# Side-chain changes in a nanobody against a thioesterase family protein

The starting design is a nanobody (VHH) that sits across a strand and a neighbouring loop of its target, a thioesterase family protein. All structures and binding outcomes here come from computational prediction, and none is measured.

Target: METFTCTVPVRFSDLDAAGVVNNAVYATYLEEARVAFAREVVGIDGHDEFPFFVVSLDLEYHAPIRELADVTVAVTVQHVGETSFTLAYELTVDDHLVAEAETVQVAVDFETGEKRPVPEEWRARLG

Starting design: EVQLVESGGGVVQPGGSLRLSCVASRIIPRLPLIAWYRQTPGNQRDWLATISLNSSTIYADSVKGRFTVSRDNAKNTVYLQMNSLRPEDTALYYCRDLLNDYWGQGTLVTVSS

Predicted complex (target, then binder):
């Protein structure tokens, strides 16, 4: 089980009128981390090479983010199924846990629109 | 038990537009991965478009630029907007939950002058 870590900056536009990051914005941090994970761990660098759709997102909020800081996102592959894989995320700011999440991605053949097995090059690198 | 229900089919002139809807018939399944298909008599179902939970989309080349799939999460509904309709678009249109392999019963679209 391998952990990938990246940082995502909090943007001024992420903060709401109360000075905290809007809960909906956390999903965009997950997406940014997922893109970085694909590039660095799997070795892809084009959107045409990400043959997956996100079908599940679970977020648990632990603490607000009140500042323009970097969010550290630790990404772990939890499970690799026949047609899907699950990523777990821990989001921290200054070593304090602010959120935990899981996403499920399902492989789809973009020419036929059908669900398909996780591609072998992905499977080999996901574990 | 989840049933998918398509609606919005009907008769339209060439060049016209229709919007089809796909909704679960009971209780709030989230519709995590929905695809649209169509079928003419004697032929296999043709895939048209797929939309994910977070509104990522892909389209078959045959409908790219004319058809748009979208979703309204508050209504738990997926739409197929069909523009610039042609007689060859006449078919029975289905939605499918691709994750759980549920099919709707279909809605008929007829394009004729």
């Amino acid at each position: 089980m391998e952990t990938f870590t990246c940082t995502v900056p909090v943007r001024f536009s992420d903060l709401d009128a109360a000075g905290v990051v809007n809960n909906a914005v956390y999903a965009t941090y997950l997406e940014e981390a997922r893109v970085a994970f694909a590039r660095e761990v799997v070795g892809i660098d084009g959107h045409d090479e990400f043959p997956f759709f996100v079908v599940s997102l679970d977020l648990e909020y632990h603490a607000p983010i009140r500042e323009l800081a970097d969010v550290t996102v630790a990404v772990t592959v939890q499970h690799v199924g026949e047609t899907s894989f699950t990523l777990a995320y821990e989001l921290t700011v200054d070593d304090h846990l602010v959120a935990e999440a899981e996403t499920v991605q399902v492989a789809v053949d973009f020419e036929t629109g059908e669900k398909r097995p996780v591609p072998e090059e992905w499977r080999a690198r996901l574990g | 038990e989840v049933q998918l229900v398509e609606s919005g089919g009907g008769v339209v002139q060439p060049g016209g537009s229709l919007r089809l809807s796909c909704v679960a018939s009971r209780i709030i399944p989230r519709l995590p991965l929905i695809a649209w298909y169509r079928q003419t008599p004697g032929n296999q179902r043709d895939w048209l478009a797929t939309i994910s939970l977070n509104s990522s989309t892909i389209y078959a080349d045959s409908v790219k630029g004319r058809f748009t799939v979208s979703r309204d999460n508050a209504k738990n509904t997926v739409y197929l907007q069909m523009n610039s309709l042609r007689p060859e678009d006449t078919a029975l249109y289905y939605c499918r939950d691709l994750l759980n392999d549920y099919w709707g019963q279909g809605t008929l679209v007829t394009v004729s002058s």

Numbering is sequential along each chain and follows no antibody scheme. On the strand, target F53 touches binder L33, T50, S52, S56 and I58, while target V55 touches binder P32, L33, L53 and L99. On the loop, binder W47 lies against target E111, T112 and G113. Target E114 forms a hydrogen bond with binder Y37 and a salt bridge with binder R96, and binder L99 makes a backbone hydrogen bond to target K115.

Every change is to the binder, and each trial is built on and compared with the best design so far.

## Trial 1: L98F

In mutant L98F, predicted target binding is diminished. L98, in CDR3, only grazes target G113, E114 and K115. Phenylalanine rests against them more fully, but neighbouring binder L99 loses its backbone hydrogen bond to target K115. The added packing apparently does not repay that loss, and L98 stays.

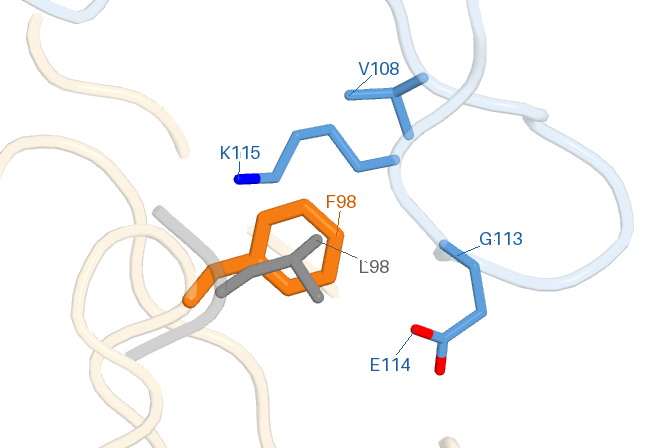
L98F beside target V108, G113, E114 and K115, with the old side chain gray, the new one orange and target residues blue. Each close-up shows one of several predicted models, with close polar atoms joined by dashes; the text follows the consensus of the predictions, so the two can differ.

## Trial 2: S52N

Incorporating S52N is predicted to boost affinity. Like serine, asparagine at this CDR2 position lies against target F53, but it also hydrogen bonds to the backbone of target V54, and binder L53 gains contact with that valine. The longer amide side chain probably reaches a backbone group that the short hydroxyl cannot. S52N is carried forward.

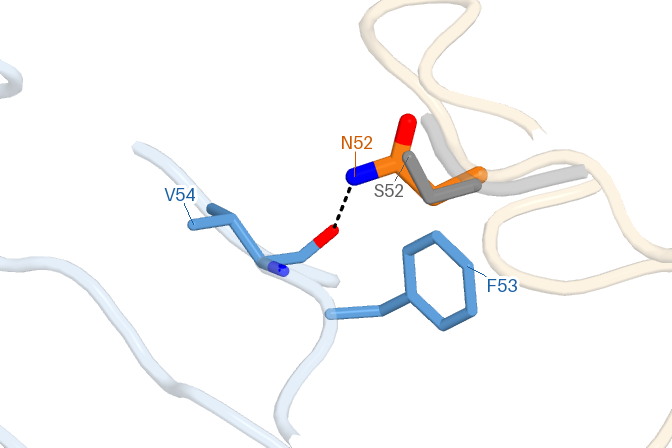
S52N beside target F53 and V54.

## Trial 3: N52S and S56I

In the N52S and S56I variant, predicted recognition of the target is poorer than in the best design so far. Both CDR2 positions still touch target F53, but target V54 loses its hydrogen bond with binder residue 52 and its contact with binder L53. The return to serine is the likelier cause, although S56I is not tested alone. Neither change is kept.

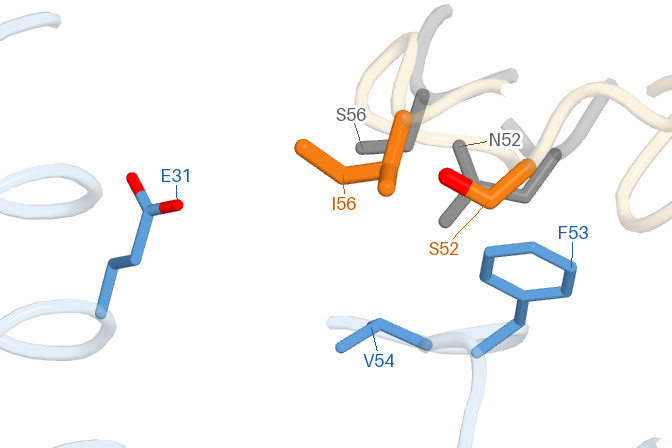
N52S and S56I with target E31, F53 and V54.

## Trial 4: P32A and S56G

With P32A and S56G, modelled binding holds about steady. In CDR1, alanine touches target V55 as proline does. In CDR2, glycine gives up most of serine's contact with target F53. Unless the changes offset each other, neither the proline ring nor the serine side chain seems essential. P32 and S56 remain.

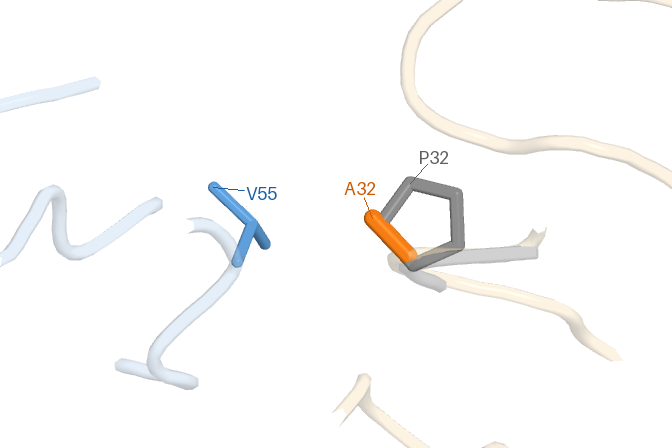
P32A beside target V55.

## Trial 5: L33A and L53W

L33A and L53W, placed in the best design so far, are predicted to be strongly unfavorable to binding. L33 in CDR1 spans target F53 and V55, and L53 in CDR2 lies along target V54, V55 and S56. The variant cannot be placed reliably on the target, so its contacts are unknown. Alanine may leave a hollow, or tryptophan may crowd the strand. Both are dropped.

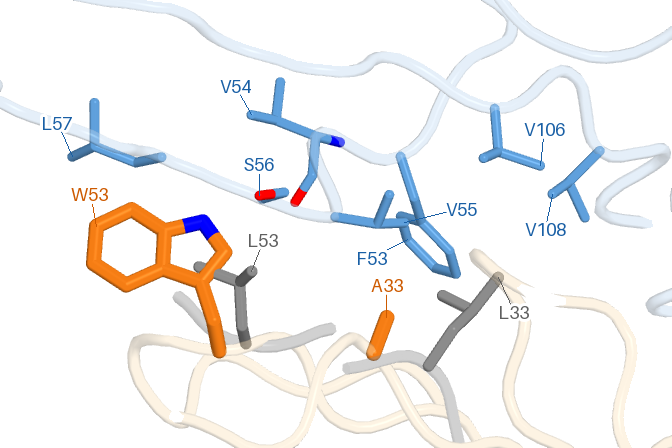
L33A and L53W with target F53 through L57, V106 and V108.

## Trial 6: T57I and L98F

The T57I and L98F variant loses much of its predicted affinity. Beforehand, T57 in CDR2 only brushes target F53, as binder L98 does target G113 and K115. Afterwards, no trustworthy arrangement of the complex emerges. L98F alone does less harm in the starting design, which suggests that T57I contributes, but such light contacts do not explain the size of the loss. Neither is kept.

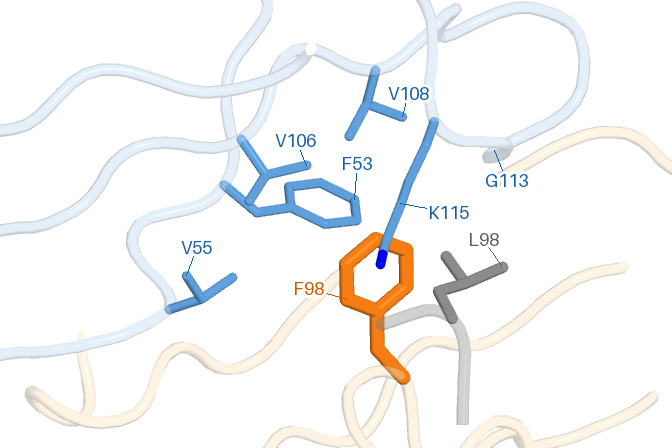
L98F with target F53, V55, V106, V108, G113 and K115.

## Trial 7: N52S and I58V

In the mutant carrying N52S and I58V, computed binding is diminished. Valine in CDR2 preserves isoleucine's contacts with target F53 and F110. Serine again lacks the hydrogen bond to target V54, and binder L53 again loses touch with that residue. This points toward N52S without clearing I58V, and both are discarded.

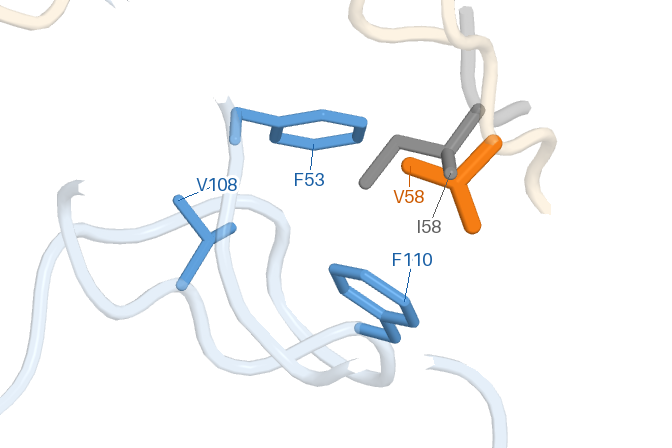
I58V beside target F53, V108 and F110.

## Trial 8: L33M and L99G

Incorporating L33M and L99G is expected to reduce affinity. Binder L33 covers target F53 and V55, while L99 in CDR3 covers target V55 and V106 and bonds to target K115. The variant sits differently, with M33 skimming target T3 and V41 and G99 making a backbone hydrogen bond to target T5. The leucines probably help hold the nanobody on its hydrophobic patch, though their roles are not separated here. Both leucines stay.

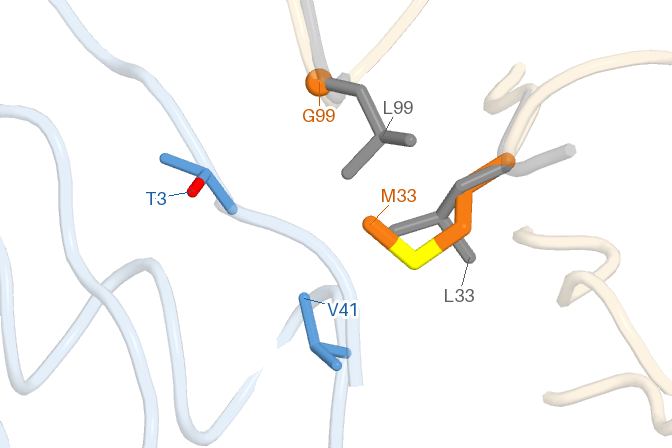
L33M and L99G with target T3 and V41, the old binder laid onto the new pose.

## Trial 9: N54Y

In the N54Y variant, modelled recognition of the target is about equal to that of the best design so far. Binder N54, in CDR2, has no lasting target contact. Tyrosine lies against target V54 and hydrogen bonds to the backbone of target L57, and binder W47 gains target F110. However, binder L53 comes away from target V54, V55 and S56. Gains and losses appear to cancel, and the change is not adopted.

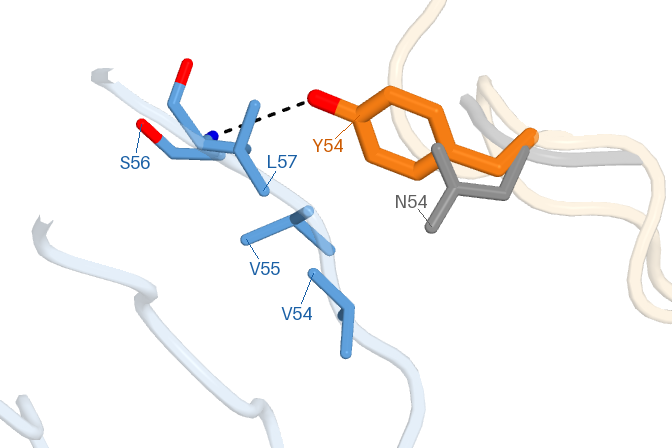
N54Y beside target V54, V55, S56 and L57.

## Trial 10: T50F

With T50F, predicted binding weakens sharply. T50 in CDR2 touches target F53, and phenylalanine extends this to target V108, F110 and G113. Binder W47 and L98 also gain packing, on target F110 and K115 respectively. Yet binder Y37 trades its hydrogen bond with target E114 for the backbone of target G113, binder L53 loses target V54, and binder S56 loses target F53. A large ring in the middle of the interface may wedge its neighbours out of position despite making contacts of its own. T50 stays.

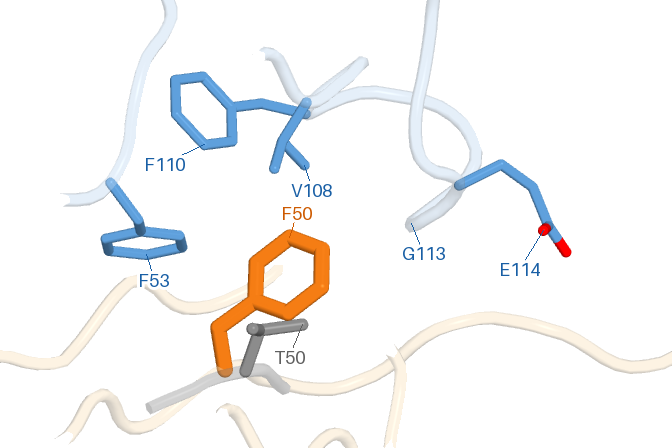
T50F among target F53, V108, F110, G113 and E114.

## Trial 11: I58K and L98V

In the prediction, I58K and L98V together seem favorable to binding. Lysine keeps isoleucine's contacts with target F53 and F110, plausibly through its long hydrocarbon stem, and valine grazes target G113 and K115 as leucine does. The differences lie elsewhere. Framework Y37 switches its hydrogen bonding from target E114 to the backbone of target T112 and G113, framework W47 gains target F110, and binder L53 loses target V54. A better fit against the loop may explain the gain, but neither change can be credited alone. Both are carried forward.

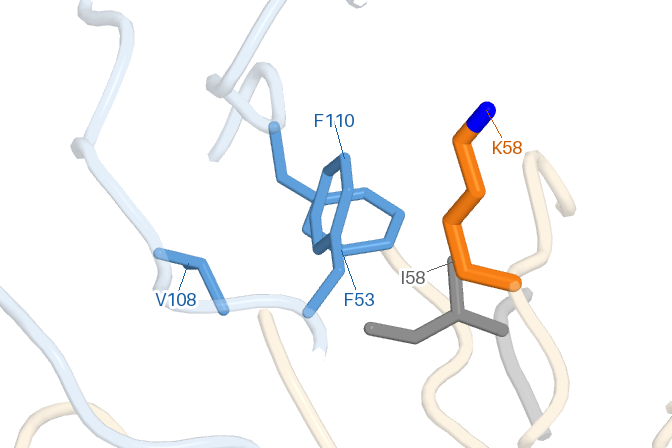
I58K beside target F53, V108 and F110.

## Trial 12: L33Y

The L33Y variant suffers a large loss of predicted affinity. Leucine lies across target F53 and V55, whereas the tyrosine variant has no dependable placement. A rigid ring with a polar tip probably fits poorly between these nonpolar side chains. L33 is retained.

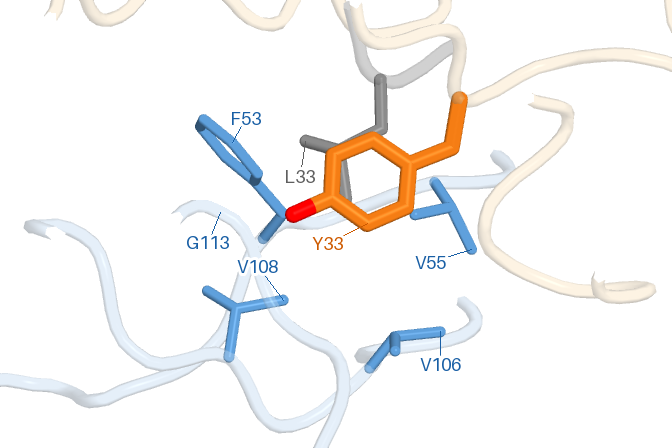
L33Y with target F53, V55, V106, V108 and G113.

## Trial 13: N52S

In mutant N52S, modelled binding is diminished. Serine still touches target F53 but makes no hydrogen bond to the backbone of target V54. Here the change stands alone and no other contact shifts, which supports that bond as the source of asparagine's advantage. N52 stays.

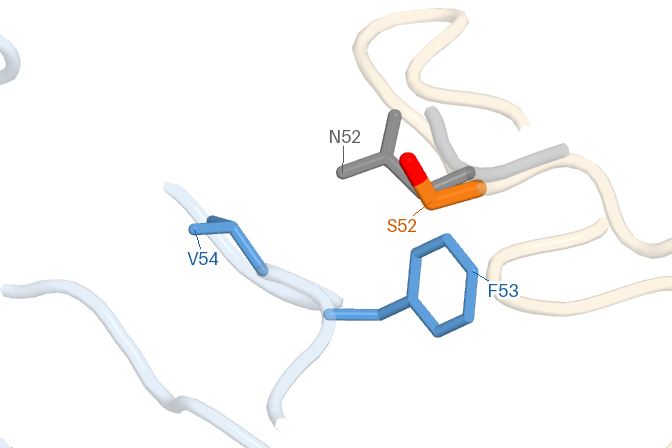
N52S beside target F53 and V54.

## Trial 14: N52W

Incorporating N52W is predicted to reduce affinity greatly. Asparagine fits against target F53 while bonding to the backbone of target V54, but with tryptophan the complex is too uncertain to read. The loss exceeds that with serine, so bulk probably adds a penalty beyond removing the amide. The change is dropped.

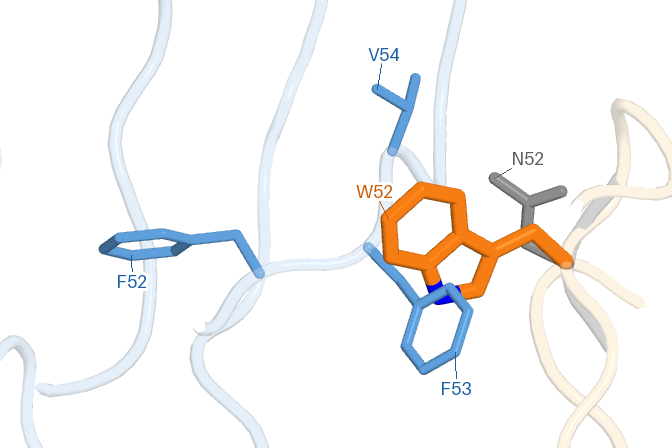
N52W with target F52, F53 and V54, the variant laid onto the earlier design's pose.

## Trial 15: N54L

In the N54L variant, predicted recognition of the target improves over the best design so far. Where asparagine has no consistent partner, leucine settles against target V54 and L57, and binder L53 regains target V54. Leucine appears to suit this hydrophobic surface while leaving room for its neighbour, whereas tyrosine at the same position costs L53 its contacts. N54L is carried forward.

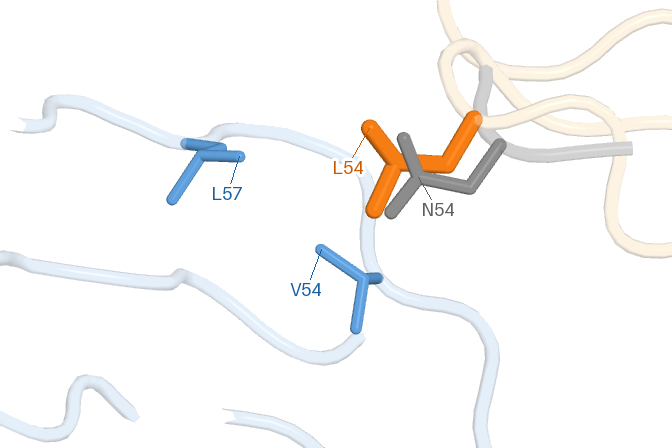
N54L beside target V54 and L57.

## Trial 16: L33V

With L33V, computed binding weakens severely. Leucine's position over target F53 and V55 gives way to a complex with no reliable geometry. Valine is also hydrophobic, but it is shorter and branches nearer the backbone, so it may fail to reach. Together with L33Y, this suggests that the position needs a particular shape. L33 stays.

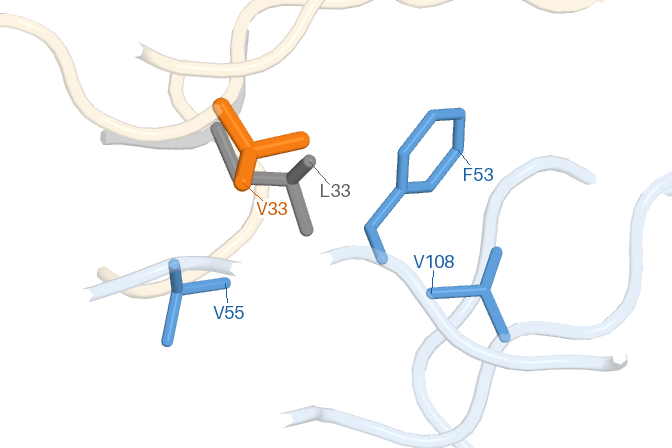
L33V beside target F53, V55 and V108.

## Trial 17: L54W and R96Y

L54W and R96Y, placed in the best design so far, seem unfavorable to predicted binding. Tryptophan spreads over target V54 through L57, but binder L53 loses its contacts with the strand, as it does with N54Y. In CDR3, tyrosine gives up arginine's salt bridge with target E114 and finds no stable contact in its place. Either loss could account for the outcome, and neither change is kept.

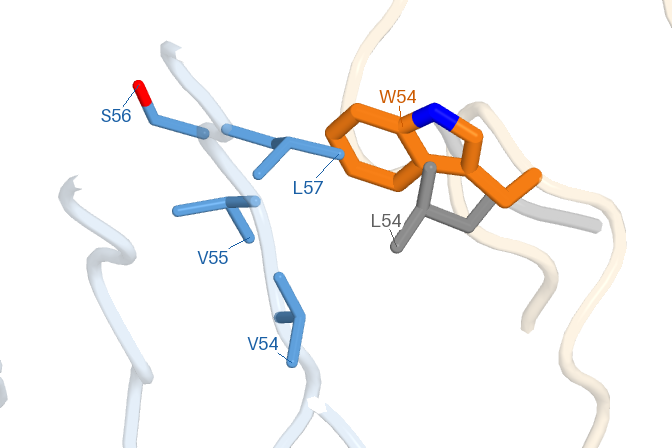
L54W beside target V54, V55, S56 and L57.

## Trial 18: R96K

The R96K variant roughly keeps its predicted affinity. Lysine preserves the salt bridge with target E114, suggesting that positive charge matters more here than arginine's shape. Binder D101 comes close to the likewise negative target E114, with no evident net cost. R96 is retained.

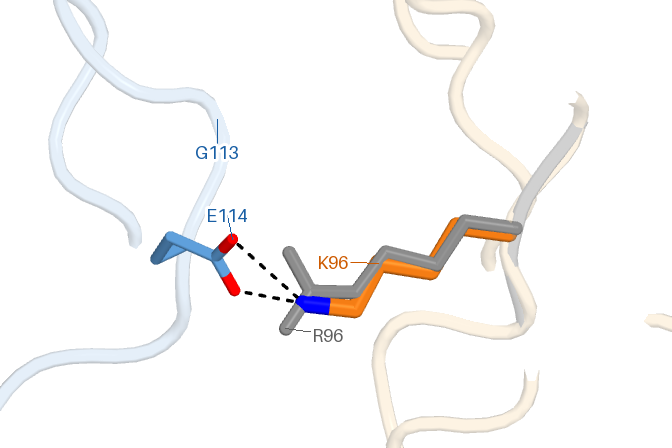
R96K beside target G113 and E114.

## The design with S52N, N54L, I58K and L98V

The best design overall carries S52N, N54L, I58K and L98V. It is predicted to bind far better than the starting design, and its interface is modelled with confidence. In this complex, binder K58 also forms a salt bridge with target E49, which is not seen when the lysine is first introduced.

Final design: EVQLVESGGGVVQPGGSLRLSCVASRIIPRLPLIAWYRQTPGNQRDWLATINLLSSTKYADSVKGRFTVSRDNAKNTVYLQMNSLRPEDTALYYCRDVLNDYWGQGTLVTVSS

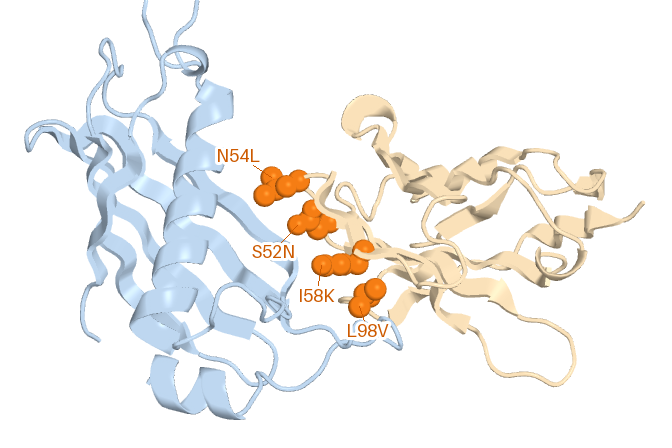
The whole final complex, with the target pale blue, the binder pale orange and the side chains that differ from the start as orange spheres.

## What this target wants from a binder

The predictions favor closely fitted hydrophobic cover over target F53 and V55. Binder L33 is especially sensitive, since both a smaller and a larger replacement fare much worse. Binder L53 and L99 also lie on this patch and are worth keeping, though each is changed only alongside L33. Further along the strand, the predictions favor asparagine at binder position 52, to bond with the backbone of target V54, and leucine at position 54, to cover target V54 and L57.

On the loop side, they favor a positive residue at binder position 96 opposite target E114, with binder Y37 and W47 against the loop. Lysine at binder position 58 and valine at 98 are favored as a pair. Binder positions 32 and 56 appear to tolerate smaller residues.

The main thing to avoid is added aromatic bulk. It lowers predicted binding at binder positions 33, 50, 52 and 98, and shows no benefit at 54, where it comes at the expense of L53. New contacts seem to help most when the neighbouring ones survive.